A nanobody against a bacterial Mutator family transposase

Target, a Mutator family transposase from bacteria: MSKSFVCSITEQLDPLVNEWQNRSLSAAHYPYLMTDVLYIKIREDHRVLSKSCHISIGITDEGEREIIGFMIQNEESDDTWSTFFEHLKERGLQGTELIISDAHKGLVAAIRQSFTNASWQRC

Starting nanobody, numbered sequentially along the chain rather than by an antibody scheme: EVQLQASGGGFVQPGGSLRLSCAASGSTFSNYRMGWFRQAPGKEREFVSAINKSEGGRSYYADSVKGRFTISRDNSKNTVYLQMNSLRAEDTATYYCAPLLPYGYYYPYSYWGQGTQVTVSS

Computed backbone of the complex, before any changes:
Amino acid sequence: MSKSFVCSITEQLDPLVNEWQNRSLSAAHYPYLMTDVLYIKIREDHRVLSKSCHISIGITDEGEREIIGFMIQNEESDDTWSTFFEHLKERGLQGTELIISDAHKGLVAAIRQSFTNASWQRC
Amino acid sequence: EVQLQASGGGFVQPGGSLRLSCAASGSTFSNYRMGWFRQAPGKEREFVSAINKSEGGRSYYADSVKGRFTISRDNSKNTVYLQMNSLRAEDTATYYCAPLLPYGYYYPYSYWGQGTQVTVSS
Repeated sequence: MSKSFVCSITEQLDPLVNEWQNRSLSAAHYPYLMTDVLYIKIREDHRVLSKSCHISIGITDEGEREIIGFMIQNEESDDTWSTFFEHLKERGLQGTELIISDAHKGLVAAIRQSFTNASWQRC
Repeated sequence: EVQLQASGGGFVQPGGSLRLSCAASGSTFSNYRMGWFRQAPGKEREFVSAINKSEGGRSYYADSVKGRFTISRDNSKNTVYLQMNSLRAEDTATYYCAPLLPYGYYYPYSYWGQGTQVTVSS
């Protein structure tokens, strides 16, 4: 099989995840976000690698919790958090008033840079 | 289990109006936010409008329809509506209604039914 064919099959196996990952966030108002990182192990090329899963849970104006997105990256830094937050904003996330996370300096810095009109609070 | 049936589509000239209805059978309509979506041939299904659970609750619109479409709901009739005014050729699509679940992945597209066709053409 060619590389092009293998890439095509891989893209077909991800369409549901890709659709969910890229869905509009304009269908709700999310005044509150909870943001965290999960470290996961992924098998690649006969190796087990540790990856960072950046995740946000939005809390709607009706009090419902929704996972609004995630992004798997090779590390955790203020740059990887900024990349993740820009992804959410590109999907229509706006009007966030409060973001709750741990006090990790890189995460807090990225929150302040990406959500200039929101407050930050420690879990 | 919830079954959804959208209706009210048809042919209309540009500038015209249509009102879509989506009746839910089953017991859980008022527990969910409701949304309208559309899919034109050769395009991905896209968000159109959503409404919060309570009557009189907040409504949401894609930029492409804001100011022209109005979503509403009647929980006593388990029905959500989409009033579409100032229709344009770009609004031509099959329209679907669906509950908006946490996580999104738990609600199979098969619950969305066949949809209702809206065709805007001179």

Every structure and change in binding described here came from a computer model's assessment of predicted interfaces, and none was measured.

Design 1. The Y103Q change, in CDR3 of the starting nanobody, was predicted to be neutral for binding. Tyr103 had rested against the target's Ile67 and made a hydrogen bond through its backbone to the target's Trp20. Gln103 instead formed a backbone-to-backbone hydrogen bond with the target's Arg65. Backbone bonds need no particular side chain, which may explain why the ring was dispensable. The starting sequence remained the template, the best design so far and the one on which the next was built.

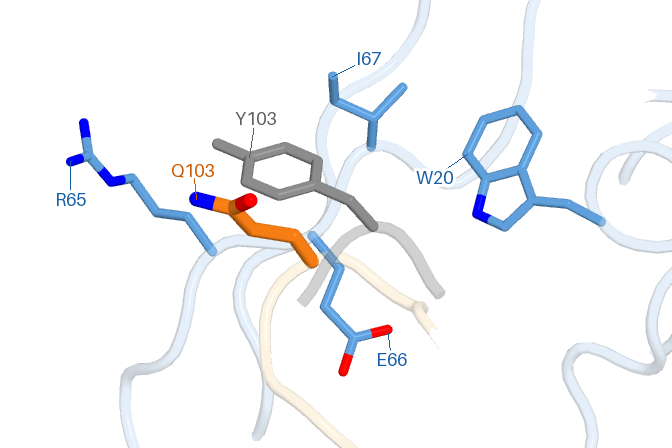
Y103Q beside target residues Trp20, Arg65, Glu66 and Ile67, with the old side chain gray, the new one orange and the target's residues blue. Dashes in these pictures mark polar contacts in a single prediction; the text goes by what most predictions agree on, which may be fewer bonds.

Design 2. Put simply, G104M in CDR3 was expected to leave the binder sticking to the target much as before. Gly104 had only grazed the target's Trp20, and Met104 found no lasting contact. A larger hydrophobic side chain generally pays off only when it has a surface to cover, and this one apparently had none. The template was unchanged.

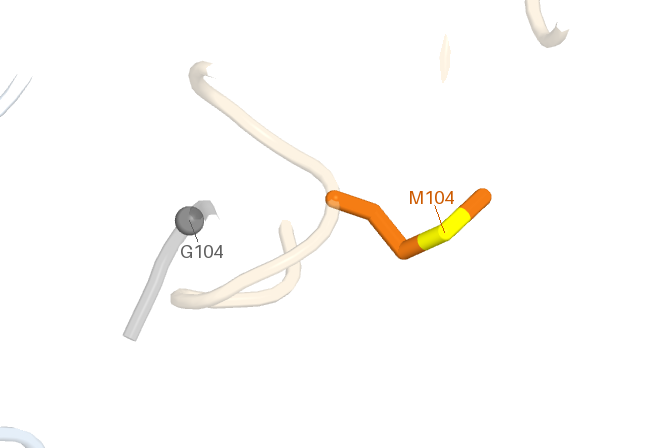
G104M, with the old binder laid onto the new pose and no target residue near enough to be drawn.

Design 3. When N52Y in CDR2 and Y109R in CDR3 were introduced, predicted binding weakened sharply. Asn52 had hydrogen-bonded to Asp61 and leaned on Glu62, both in a target loop, while Tyr109 had lain against the target's Glu19 and hydrogen-bonded to it. The variant could not be placed reliably on the target, so its contacts were unknown. A tyrosine may have been too bulky for the space the asparagine occupied, but either replacement could have been responsible. Neither was kept.

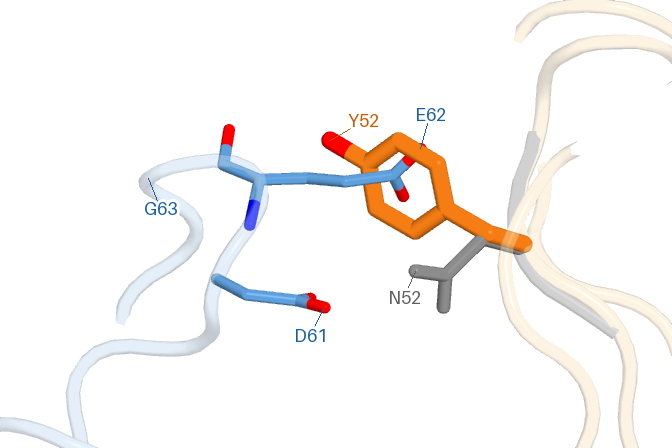
N52Y, with the variant laid onto the earlier design's pose near target residues Asp61, Glu62 and Gly63.

Design 4. The N52T and G104T changes together hurt predicted binding badly, and again no trustworthy arrangement of the complex emerged. Threonine is polar, but it is shorter than asparagine and branches close to the backbone, so it may not have reached the target's Asp61. Position 104 had tolerated methionine, which cast more suspicion on position 52, although a branched residue in place of glycine could also have strained CDR3. The template stayed as it was.

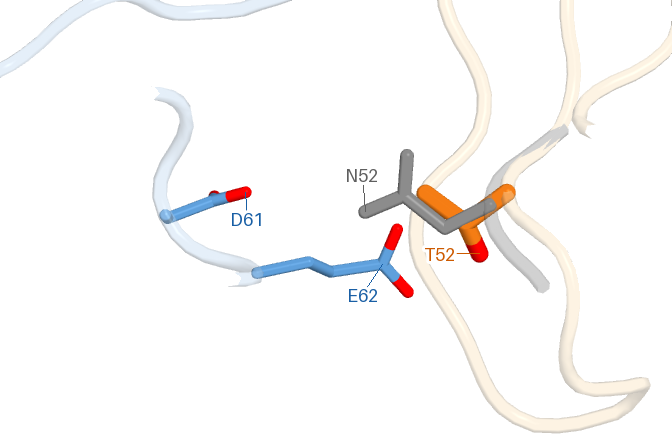
N52T with target residues Asp61 and Glu62.

Design 5. P108Y and Y109F, neighbors in CDR3, made the binder stick more tightly in the prediction. Pro108 had made no consistent contact, whereas Tyr108 lay across Leu16, Val17 and Trp20 on a target helix. Phe109, lacking the hydroxyl, gave up the hydrogen bond to the target's Glu19 and had no stable contact in this model. Elsewhere, the binder's Tyr103 settled against the target's Arg65, and its Tyr107 against the target's Arg23. Covering a hydrophobic patch with an aromatic ring was the likeliest source of the gain, though the two replacements were not tested separately. This design became the template.

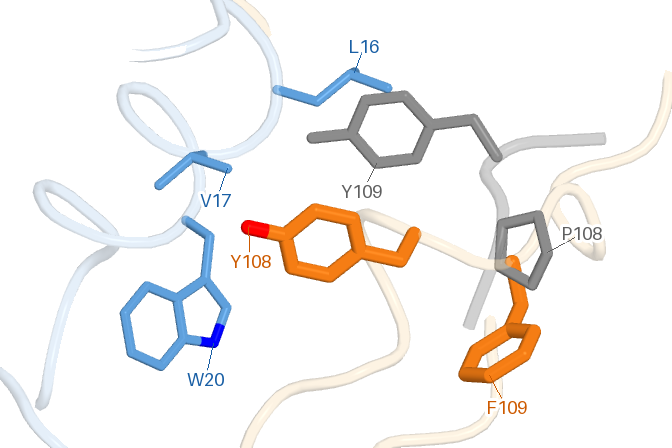
P108Y and Y109F, with the old binder laid onto the new pose beside target residues Leu16, Val17 and Trp20.

Design 6. With N31T in CDR1 and L101G in CDR3, computed binding improved. Asn31 had only brushed the target's Glu64, and Thr31 had no persistent contact. Leu101 had not engaged the target, but the backbone of Gly101 hydrogen-bonded to the target's Glu66. The binder's Pro102 now rested on the target's Glu64, and its Ser54 hydrogen-bonded to the target's Glu62. In exchange, the binder's Arg33 and Tyr60 lost hydrogen bonds to the target's Ala27 backbone and Asp61, respectively, and its Lys53 lost a salt bridge to Glu64. Glycine's small size and flexibility may have let CDR3 settle against the acidic surface, although Thr31 could have contributed too. Both were carried into the new template.

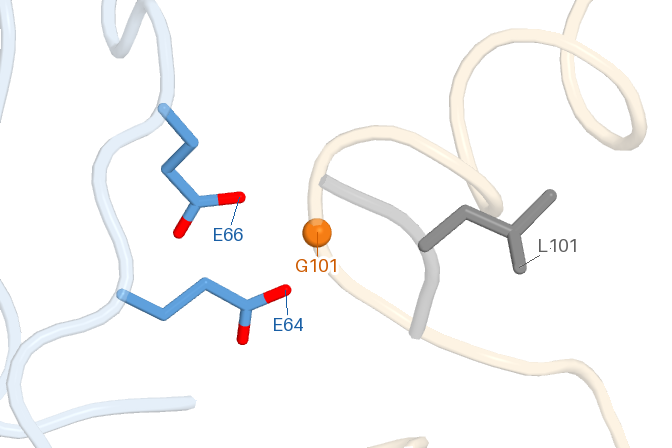
L101G with target residues Glu64 and Glu66.

Design 7. The N52G and F109Y changes were predicted to hurt binding severely. Gly52 could not hydrogen-bond to the target's Asp61 as the asparagine had, and scarcely reached Glu62. Phe109 had by now come to rest on the target's Leu16, a contact that Tyr109 did not keep. The binder's Arg33 and Pro102 lost hold of the target's Glu64, and its Tyr108 left the target's Trp20. New contacts, from the binder's Lys53 to Glu64 and from its Pro102 backbone to the target's Ile67, evidently did not compensate. Both replaced positions had lost contacts, so the blame could not be divided. The template was retained.

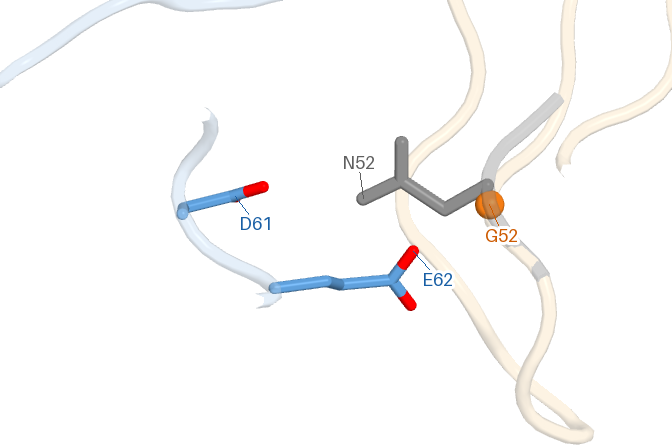
N52G with target residues Asp61 and Glu62.

Design 8. In the model, Y108W made the binder stick to the target more tightly. In the template, Tyr108 lay against the target's Trp20 and Arg23; Trp108 kept both and extended to Glu19. Nearby, the binder's Tyr105 gained contact with Arg23 and hydrogen bonds to it and to the target's Glu66. Because this replacement was made alone, the gain could be credited to it. The larger indole ring probably covered more of the helix, including the nonpolar stems of its charged side chains, and helped seat the rest of CDR3. This design became the template.

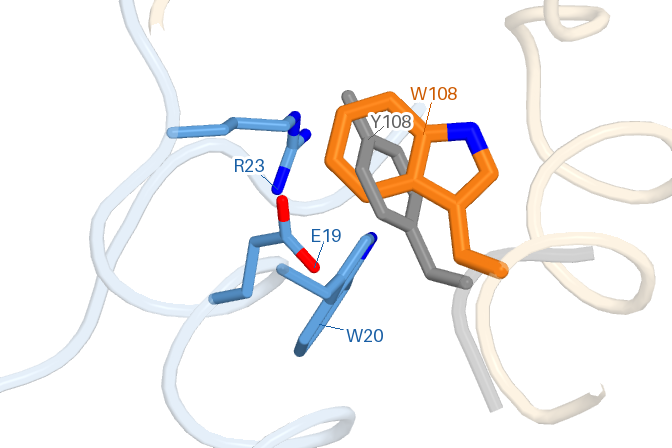
Y108W with target residues Glu19, Trp20 and Arg23.

Design 9. When R33Y was introduced into CDR1, predicted binding fell steeply. The template's Arg33 formed salt bridges with the target's Glu64 and Glu66, and with tyrosine there the model found no convincing way to seat the binder. Tyrosine can donate a hydrogen bond, but it carries no positive charge to offset neighboring carboxylates. This single replacement suggested that the arginine anchored the interface, and the template kept it.

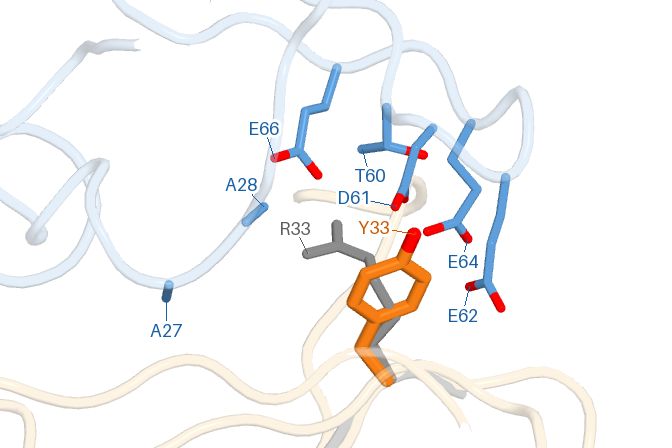
R33Y, with the variant laid onto the earlier design's pose among target residues Ala27, Ala28, Thr60, Asp61, Glu62, Glu64 and Glu66.

Design 10. The R33S change, together with R58W in CDR2, did great harm to predicted binding and left the binder's placement uncertain. Serine had neither the charge nor the reach for the salt bridges to the target's Glu64 and Glu66. Arg58 had rested on the target's His29, and the effect of tryptophan there could not be separated out. Given design 9, losing Arg33 was a plausible explanation by itself. Neither replacement was adopted.

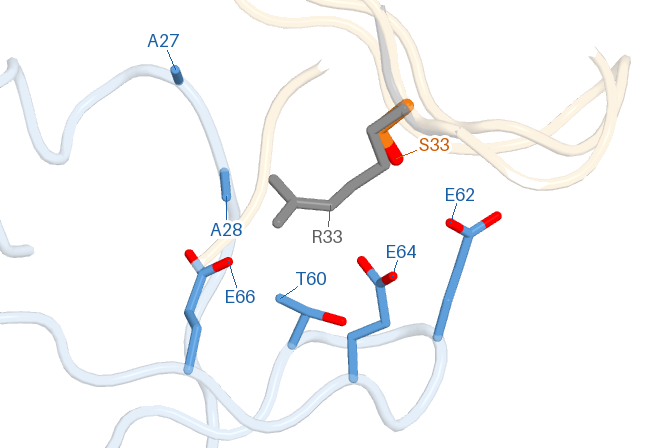
R33S, with the variant laid onto the earlier design's pose among target residues Ala27, Ala28, Thr60, Glu62, Glu64 and Glu66.

Design 11. With R58M in CDR2 and S110T in CDR3, the binder was expected to stick about as well as before. Met58 gave up the arginine's contact with the target's His29 and only skimmed Asp61. Ser110 had been at the fringe of the target's Leu16, and Thr110 made no regular contact. Unlike Arg33, Arg58 had formed no salt bridge with the target, which may be why its charge could be spared. The template did not change.

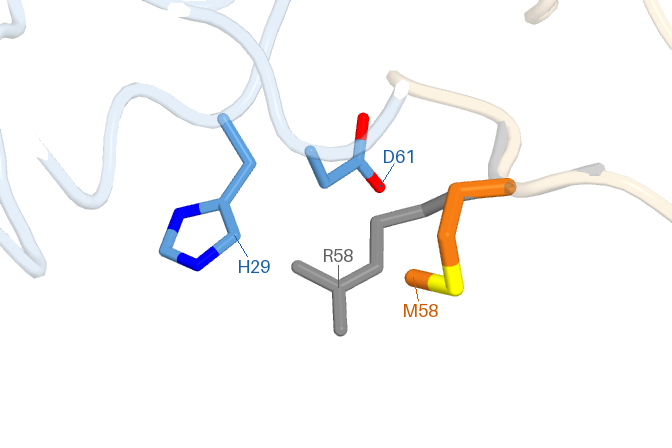
R58M with target residues His29 and Asp61.

Design 12. When Y105F and W108Y were introduced into CDR3, modelled binding weakened. Tyr105 had lain against the target's Trp20, Arg23 and Glu66, hydrogen-bonding to the latter two, whereas Phe105 kept only Trp20. Tyr108 still touched the target's Glu19 and Trp20 and added a hydrogen bond to the Glu19 backbone, but it lost Arg23. The hydroxyl at position 105 looked useful, yet undoing the gain of design 8 might alone have explained the decline. The template kept Tyr105 and Trp108.

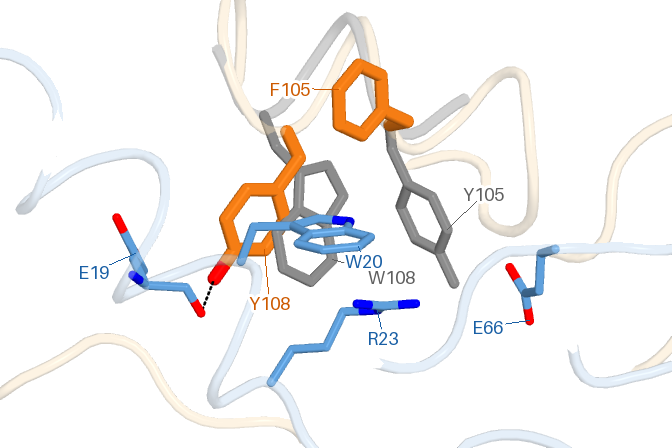
W108Y and Y105F with target residues Glu19, Trp20, Arg23 and Glu66.

Design 13. The G101L and F109L changes, both in CDR3, hurt computed binding greatly. Gly101 had sat just within reach of the target's Glu64 and Glu66, and Phe109 now covered the target's Leu16, Val17 and Trp20. Neither leucine made a lasting contact. The binder's Arg33 traded its salt bridge with Glu64 for contacts with the target's Ala27 and Ala28, and its Tyr105 let go of the target's Arg23, although its Lys53 paired with Glu64. Restoring bulk at position 101 may have displaced the loop, and leucine at 109 may have been a poor substitute for a flat ring. Both were discarded.

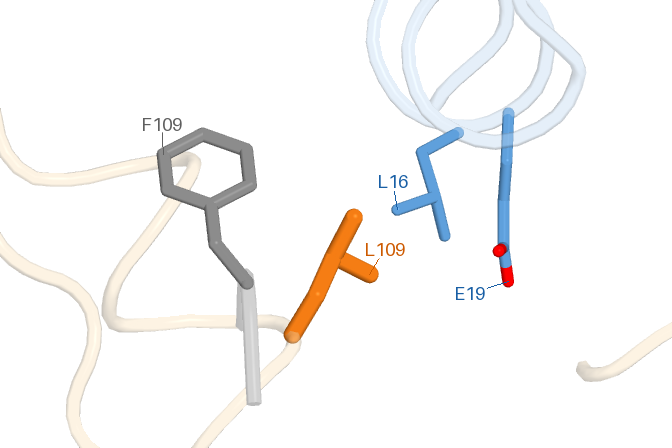
F109L, with the old binder laid onto the new pose beside target residues Leu16 and Glu19.

Design 14. Put simply, S54D and R58P in CDR2 left the binder's predicted grip about the same. The Ser54 backbone had hydrogen-bonded to the target's Glu62, whereas Asp54 placed a negative charge close to that glutamate. Pro58 lost the contact with the target's His29 and only grazed Asp61. Meanwhile, the binder's Lys53 regained its salt bridge with the target's Glu64, and its Tyr60 again hydrogen-bonded to Asp61. These gains may have offset the repulsion. The template stood.

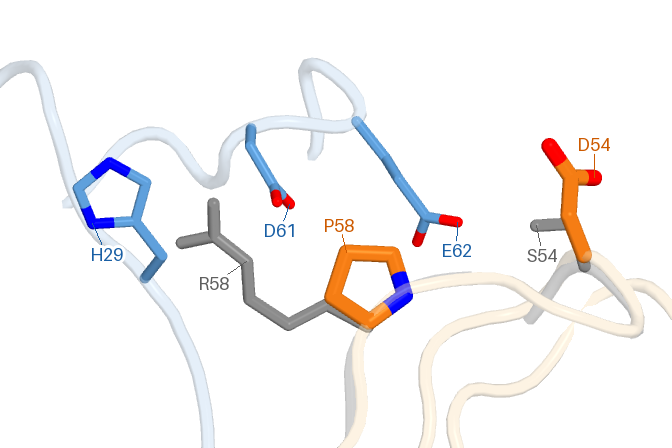
S54D and R58P with target residues His29, Asp61 and Glu62.

Design 15. Once R33Y and the CDR3 replacement L100F were introduced, predicted binding became far weaker, and no dependable model of the complex was obtained. Leu100 had made only glancing contact with the target's Ala27. R33Y alone had already caused a similar collapse, presumably by removing the salt bridges to the target's Glu64 and Glu66, so this design showed only that Phe100 did not rescue it. The template was left alone.

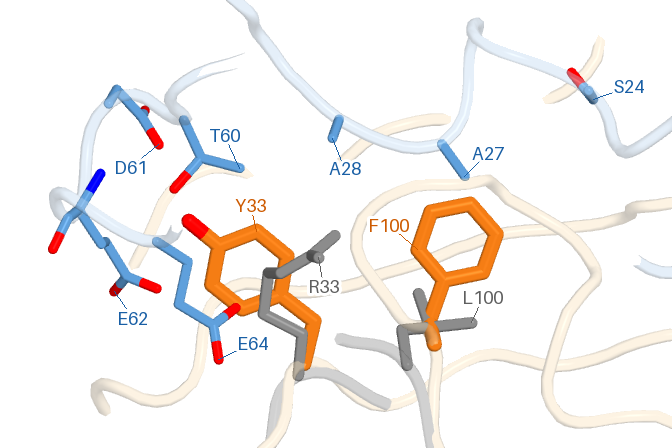
R33Y and L100F, with the variant laid onto the earlier design's pose among target residues Ser24, Ala27, Ala28, Thr60, Asp61, Glu62 and Glu64.

Design 16. The N52D and F109I changes were predicted to hurt binding heavily. Aspartate has nearly the shape of asparagine, and Asp52 still touched the target's Glu62, but it swapped a hydrogen-bond donor for a negative charge beside both Asp61 and Glu62. Ile109 lost the phenylalanine's hold on the target's Leu16, Val17 and Trp20. The binder shifted: its Arg33 left the target's Glu64 for Ala27 and Ala28, and its Tyr105 lost contact with Trp20 and the hydrogen bond to the target's Arg23. Charge repulsion and poorer coverage of the helix could both have contributed, and neither replacement was kept.

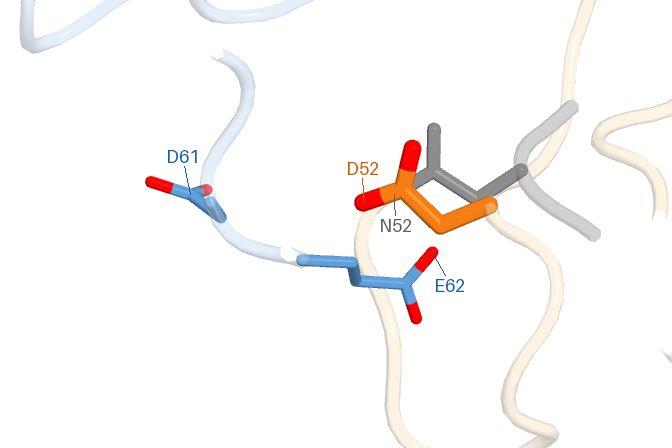
N52D with target residues Asp61 and Glu62.

The best design overall was design 8, which carried N31T, L101G, P108W and Y109F relative to the start. It was predicted to bind far better than the starting nanobody, with a confidently modelled interface.

Its sequence: EVQLQASGGGFVQPGGSLRLSCAASGSTFSTYRMGWFRQAPGKEREFVSAINKSEGGRSYYADSVKGRFTISRDNSKNTVYLQMNSLRAEDTATYYCAPLGPYGYYYWFSYWGQGTQVTVSS

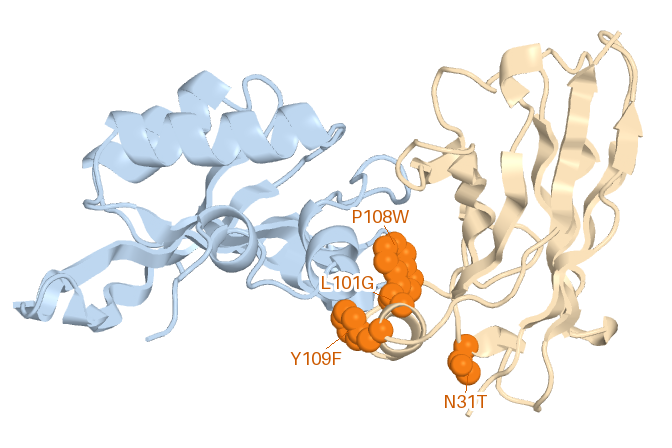
The whole final complex, with the target pale blue, the binder pale orange and the side chains that differ from the start shown as orange spheres.

Taken together, the predictions favored a binder that met the target's acidic stretch with positive charge and hydrogen-bond donors. The binder's Arg33, paired with the target's Glu64 and Glu66, had the clearest support. Its Asn52 suited the target's Asp61 and Glu62: every design with tyrosine, threonine, glycine or aspartate there fared far worse, although each also carried a second replacement. The backbones of the binder's Lys53 and Ser54 held Glu62, and the better designs had glycine at position 101, next to where the binder's Pro102 rested on Glu64.

Over the target's helix, from Leu16 to Trp20, and the adjoining Arg23, the predictions favored aromatic rings in CDR3. Tryptophan did better than tyrosine at position 108, Phe109 covered the hydrophobic patch, and Tyr105 offered both a ring for Trp20 and a hydroxyl for Arg23 and Glu66. The binder's Phe47, Ala50 and Tyr60 lay along the target loop from Ser24 to His29, and its Arg45 paired with the target's Glu19, but none of these was varied. Binder positions 54, 58, 103, 104 and 110 accepted some replacements without predicted benefit. The changes to avoid were removing the charge at position 33 and, on the less certain evidence of paired replacements, altering Asn52, restoring bulk at 101 or exchanging the ring at 109 for an aliphatic side chain.